The target is a DUF86 domain-containing protein from Deinococcus, and the sequence used here may be one domain of it. Its binding site is a helical surface where hydrophobic side chains lie among charged ones. The binder is a 118-residue nanobody, numbered sequentially like the target rather than by an antibody scheme. All structures and outcomes below come from modelling and, however plausible, have not been verified by experiment.

Target sequence: MNQDEYGAVISSLHARTQAAISALGFTDVRDIDFDAPMPTRRMLRLHVAVVAQKCLDALMLAPTAVTPDSEEILNDLRFMVDGLEREVRLSGRG

Starting nanobody: QVQLQESGGGLVQAGGSLRLSCAGSGRTFRIYFAAWFRQAPGKEREFVSSILMVGGSAVYRDSVKGRFTIARDNAANAVYLQMNSLKPEDTAVYYCAAGQRGSDEEYWGQGTQVTVSS

Co-folded model of the target and the binder:
Amino acid sequence: MNQDEYGAVISSLHARTQAAISALGFTDVRDIDFDAPMPTRRMLRLHVAVVAQKCLDALMLAPTAVTPDSEEILNDLRFMVDGLEREVRLSGRG
Amino acid sequence: QVQLQESGGGLVQAGGSLRLSCAGSGRTFRIYFAAWFRQAPGKEREFVSSILMVGGSAVYRDSVKGRFTIARDNAANAVYLQMNSLKPEDTAVYYCAAGQRGSDEEYWGQGTQVTVSS
Repeated sequence: MNQDEYGAVISSLHARTQAAISALGFTDVRDIDFDAPMPTRRMLRLHVAVVAQKCLDALMLAPTAVTPDSEEILNDLRFMVDGLEREVRLSGRG
Repeated sequence: QVQLQESGGGLVQAGGSLRLSCAGSGRTFRIYFAAWFRQAPGKEREFVSSILMVGGSAVYRDSVKGRFTIARDNAANAVYLQMNSLKPEDTAVYYCAAGQRGSDEEYWGQGTQVTVSS
């Protein structure tokens, strides 16, 4: 993929991650209380969200040239975000 | 059924070290994200550390930061948790969880016991 396509996918994944975190009831990943009781599946997905957010924030602030590692990271982030959105659908806000 | 295999647990004196291993089995099960959780008797399962297999970006629970190091080995399809300066409060069953590449599903290992004696 070219640089513009790469940047657009990063921005889309960033927005989707933020939307999913908000749908789960948090303003920011830093607001998540991992010591609070929760289903193990939800806890795993929220940690995935923390890692995804960290990576996407870095990519948004300091875009790099597209490399083979860039595409692999992007594919992994896509699956992380897909899983997070699945958690949103399964959880329903209580 | 089991696609993640944990090993490396055991009994160790306070101040000691252990290295836990978690390996994905099968030629089509490739880990892209892994995490370590732990559960002490009578307590809820809690996060310990996580890592992305590509790039190695890692996250730690505050109470283990500086003592535990998570690492990955993409060729071995495995992750490791190096636990140093162990304390009795680190006693727990440690679980590996991982996401399969190409999927939004995740899998859990069986757990490995870590016991830290004073």

In the starting design, which is the first lead, the nanobody's Phe33, Phe37, Phe47, Leu52 and Val59 cover a patch formed by the target's Met43, Leu44, His47, Val48, Val50, Val51 and Met80. CDR3 supplies salt bridges through Arg101, Asp104 and Glu106.

The first candidate, S103V in CDR3, is predicted to leave binding unchanged. Serine and valine both only graze the target's Phe79, so the added hydrophobic surface finds little to cover. Next door, the binder's Asp104 trades a backbone hydrogen bond to target Arg45 for a salt bridge with it.

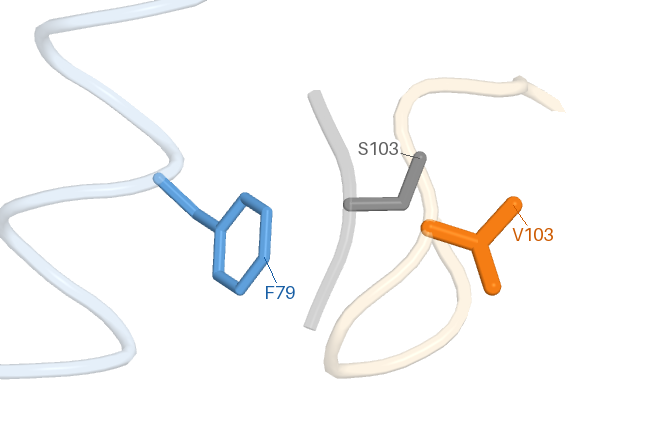
S103V beside target Phe79, with the old side chain in gray, the new one in orange and target residues in blue. Throughout, dashed lines are the polar contacts of just the one model drawn; only those that persist from model to model count as bonds in the text.

For A58E in CDR2, the predicted effect is neutral. Ala58 makes a backbone hydrogen bond to the target's Lys54. Glutamate could in principle pair with that lysine, but it makes only marginal contact, and the hydrogen bond is gone.

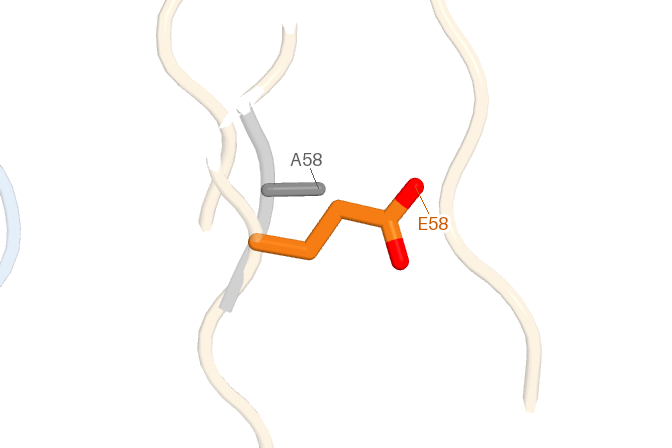
A58E, with no target residue near enough to be drawn.

G102Y in CDR3 is expected to bind about as well as the current lead. Tyrosine rests against target Phe79, which glycine hardly reaches. The pose shifts, however: the binder gains contacts through Tyr32, Phe37 and Ser50, while its Phe47 leaves target His47 and its Val54 leaves target Ile73. The gains and losses may cancel.

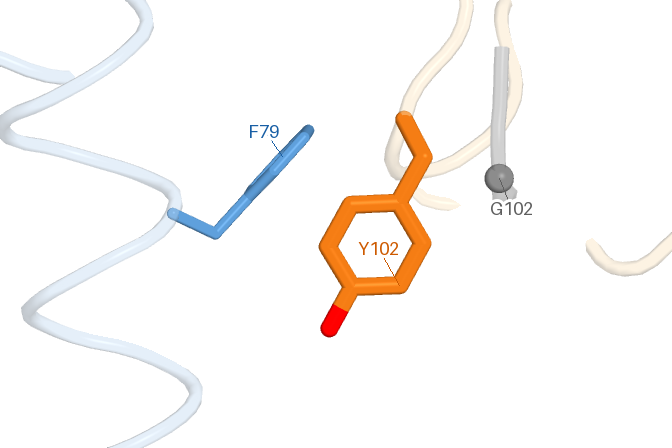
G102Y near target Phe79, with the old binder laid onto the new pose.

The pair L52A + G102L, in CDR2 and CDR3, makes no appreciable difference to predicted binding. Alanine gives up most of Leu52's packing on the target's Val51 and Met80, and Leu102 only brushes Phe79. New contacts from binder Val54 to target Asp76 and from binder Arg101 to target Phe79 may compensate, but the two mutations cannot be judged separately.

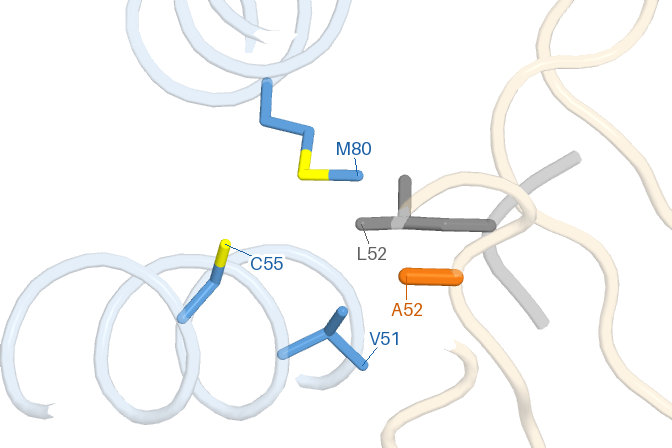
L52A with target Val51, Cys55 and Met80.

With D104Q in CDR3, predicted binding stays level. Glutamine cannot keep aspartate's salt bridge to target Arg86, but it retains the backbone hydrogen bond to target Arg45 and adds another hydrogen bond to that residue. One polar interaction seems to stand in for the other.

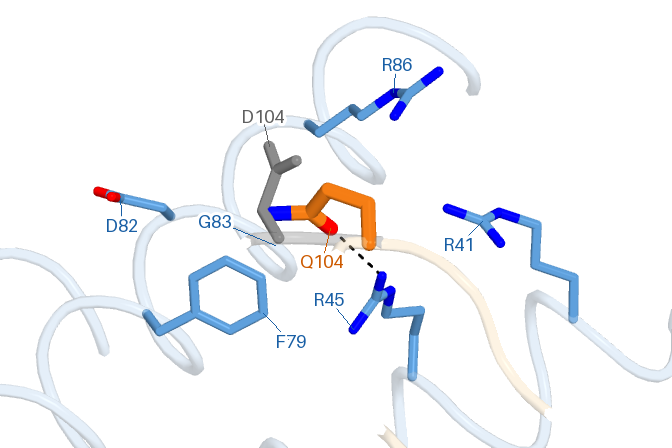
D104Q among target Arg41, Arg45, Phe79, Asp82, Gly83 and Arg86.

G102W is predicted neither to improve nor to impair binding. Despite its size, tryptophan makes little more contact with target Phe79 than glycine does. The pose shifts, adding framework contacts with the target's Phe34, Asp35 and Thr40 but costing the binder its Val54 packing on Ile73 and its Asp104 backbone bond to Arg45.

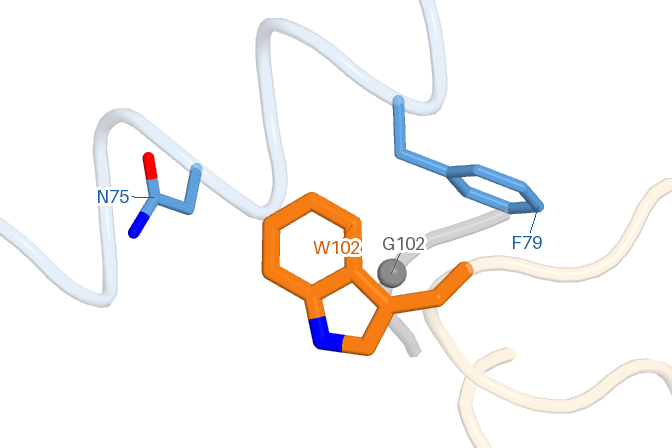
G102W near target Asn75 and Phe79.

S57Y in CDR2 has a neutral predicted effect. Serine lies just within reach of target Lys54, whereas the tyrosine ring settles against target Cys55. That added contact is not enough to displace the current lead.

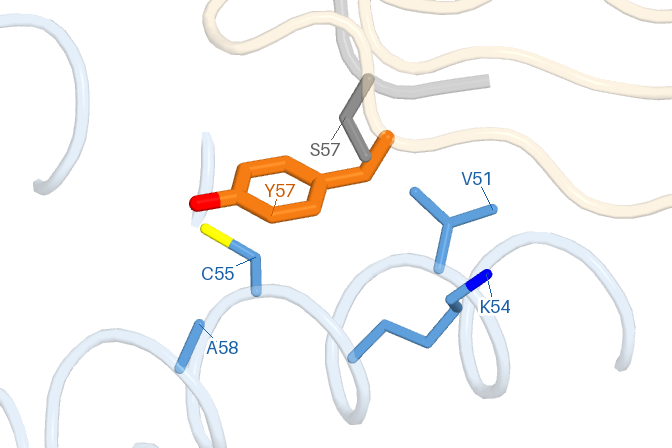
S57Y with target Val51, Lys54, Cys55 and Ala58.

E106G in CDR3 is predicted to impair binding. Glu106 forms salt bridges with the target's Arg41 and Arg45 and lies against its Leu44. Glycine has no side chain for either role and may also loosen the loop. The model gives no reliable pose for this candidate, so its contacts are unknown.

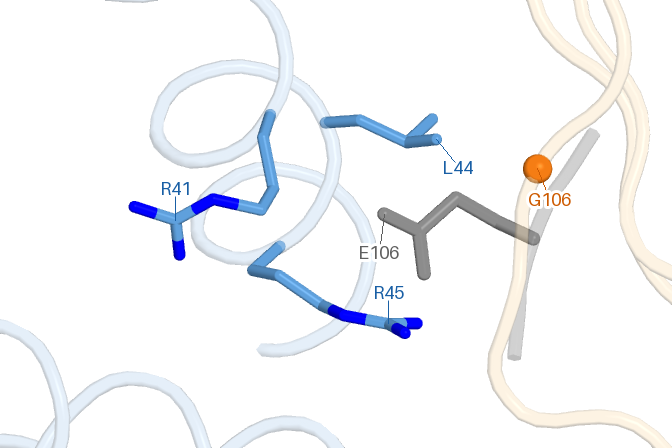
E106G with target Arg41, Leu44 and Arg45.

R30N in CDR1 is expected to be a much stronger binder, and it becomes the current lead. Neither arginine nor asparagine holds a steady contact with the target, so the effect appears indirect. The binder's Tyr32 gains a hydrogen bond to the backbone of target Phe79, and both Tyr32 and Arg101 now pack against that residue. A change in how CDR1 sits, or the loss of a positive charge, could contribute, though the contacts do not establish the cause.

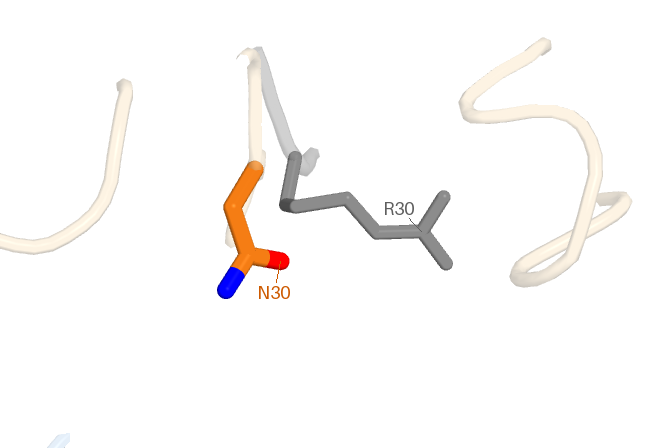
R30N, with no target residue close enough to appear.

For E106D, the predicted effect is negative. In the current lead, Glu106 packs against target Arg41 and Leu44 and forms salt bridges with Arg45 and Arg86. Aspartate, one carbon shorter, keeps only Leu44 and Arg45. Elsewhere, the binder's Tyr32 loses its hydrogen bond and its Ala97 leaves target Leu44. Taken with the glycine result, this suggests that the position needs reach as well as negative charge.

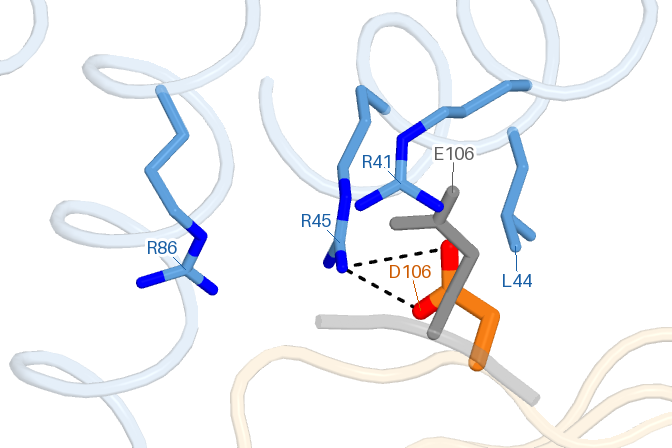
E106D with target Arg41, Leu44, Arg45 and Arg86.

V54T in CDR2 is predicted to impair binding severely. Valine packs against the target's Glu72 and Ile73. Threonine keeps Ile73 and gains a hydrogen bond to target Asp76, but loses Glu72. The two side chains are nearly the same shape, so the likely cost is putting a hydroxyl where a methyl fits, which the new hydrogen bond fails to repay.

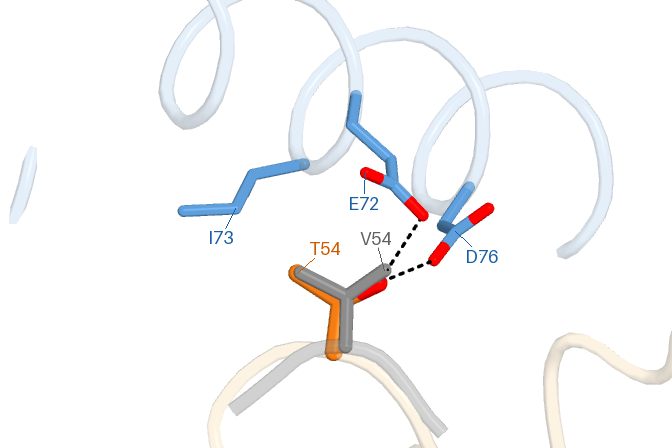
V54T with target Glu72, Ile73 and Asp76.

D104N is expected to be a weaker binder. In the current lead, Asp104 packs against target Asp82 and Arg86 and forms salt bridges with Arg86 and Arg89. Asparagine retains only the backbone hydrogen bond to target Arg45, and the binder's Glu105 also loses its bridge to Arg86. Glutamine was tolerated here, perhaps because it made a replacement hydrogen bond and the earlier lead had fewer salt bridges to lose at this position.

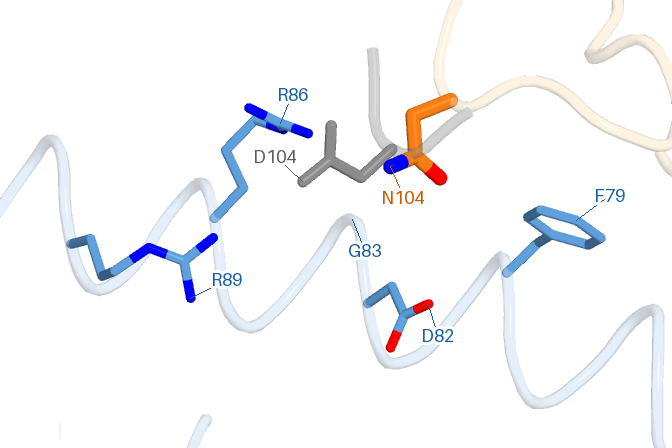
D104N with target Phe79, Asp82, Gly83, Arg86 and Arg89.

G102R has a strongly negative predicted effect. Arginine only skims the target's Asn75 and Phe79. Meanwhile, binder Tyr32 loses its hydrogen bond to Phe79, binder Val54 leaves target Glu72, and the binder's own Arg45 leaves target Thr40. Bulky uncharged residues were tolerated here in the earlier lead, so the trouble may be an unpaired positive charge, or less room in the current lead.

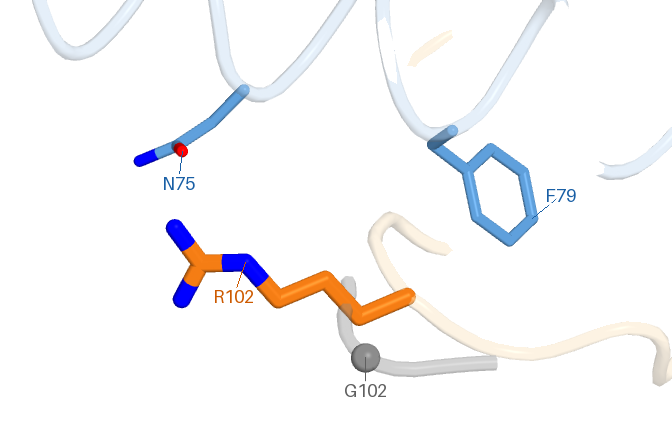
G102R near target Asn75 and Phe79.

Y32A + S50N, in CDR1 and CDR2, is predicted to improve binding and is carried forward into the current lead. Alanine gives up Tyr32's hydrogen bond and most of its packing on the target's Asp76, Phe79 and Met80. Where Ser50 scarcely met target Val51, asparagine packs against it and hydrogen-bonds to the backbone of target His47. The binder's Phe33 also exchanges contact with target Leu44 for Met80. Neither mutation is tested alone, so the gain belongs to the pair, though it shows that Tyr32's contacts are dispensable in this setting.

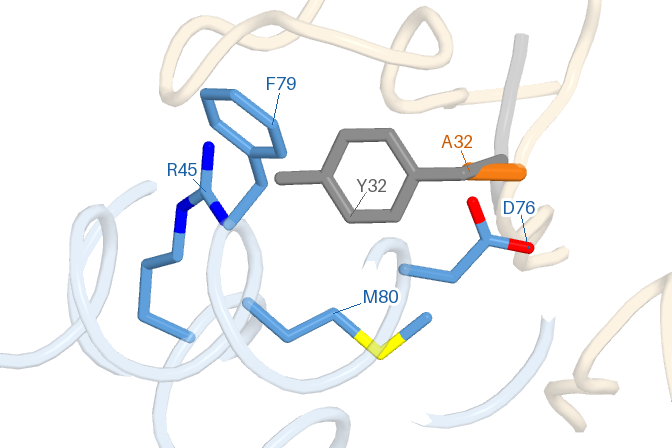
Y32A with target Arg45, Asp76, Phe79 and Met80.

The predicted effect of S57H is positive, and this candidate takes over as the current lead. Serine makes only faint contact with target Val51, while histidine packs against Cys55. Tyrosine reached the same cysteine without benefit, so that contact alone does not explain the gain. The smaller, more polar ring may fit better, or the mutations adopted since may matter.

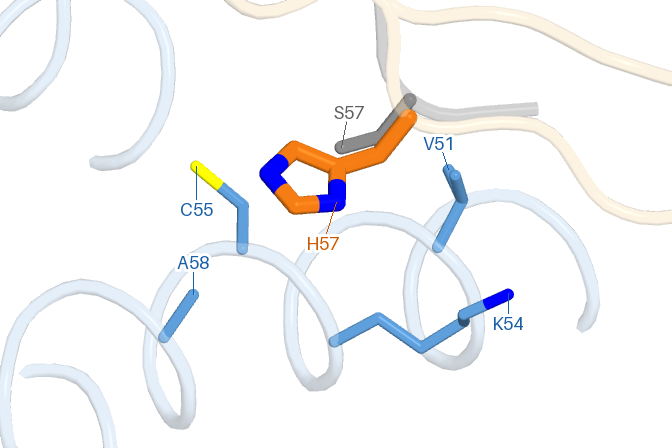
S57H with target Val51, Lys54, Cys55 and Ala58.

V54I leaves predicted binding about the same and is not adopted. Valine and isoleucine both rest on target Ile73, and the extra carbon finds no new partner. Set beside the threonine result, this points to hydrophobic character mattering more here than exact size.

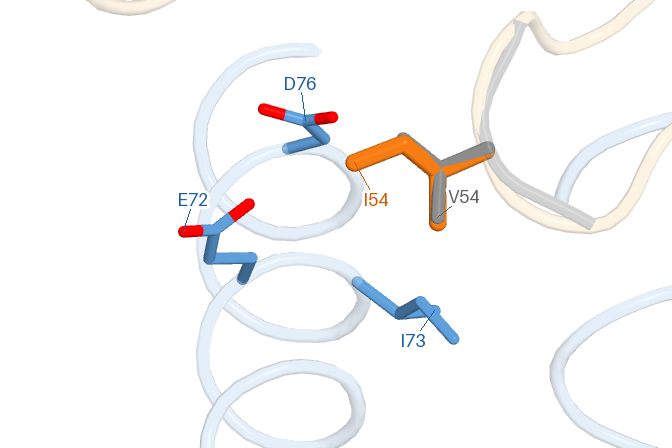
V54I with target Glu72, Ile73 and Asp76.

The best design overall carries R30N + Y32A + S50N + S57H. It is expected to be a much stronger binder than the starting nanobody, and its interface is modelled with confidence.

Final nanobody: QVQLQESGGGLVQAGGSLRLSCAGSGRTFNIAFAAWFRQAPGKEREFVSNILMVGGHAVYRDSVKGRFTIARDNAANAVYLQMNSLKPEDTAVYYCAAGQRGSDEEYWGQGTQVTVSS

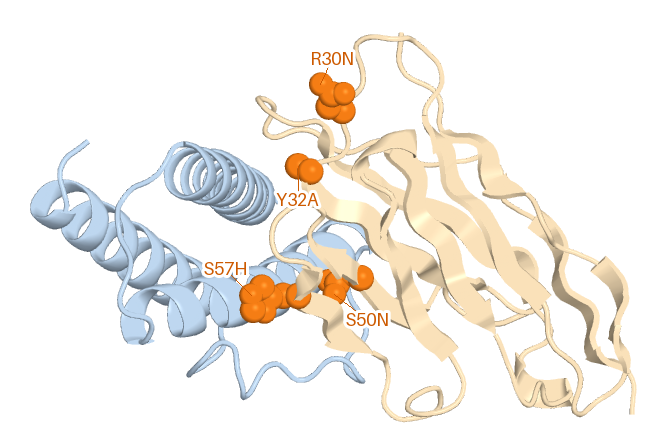
The final complex, with the target in pale blue, the binder in pale orange and the side chains that differ from the start as orange spheres.

For this target, the predictions favor hydrophobic cover over its Met43, Leu44, His47, Val48, Val50, Val51 and Met80, supplied mainly by the binder's Phe33, Phe37, Phe47, Leu52, Val59, Ala97 and Trp108. Charged partners flank that core: binder Glu106 reaches target Arg41 and Arg45, and binder Arg101 pairs with target Glu72 and Asp76. Aspartate is the safest choice at binder position 104, near the target's arginines, and valine or isoleucine suits position 54, against target Ile73.

The predictions also favor asparagine at binder position 30, histidine at 57 against target Cys55, and Ala32 together with Asn50, which bonds to the backbone of target His47. They argue against shortening Glu106, and against threonine at 54, asparagine at 104 and arginine at 102. Adding hydrophobic bulk at binder positions 102 or 103, toward target Phe79, brings no predicted gain.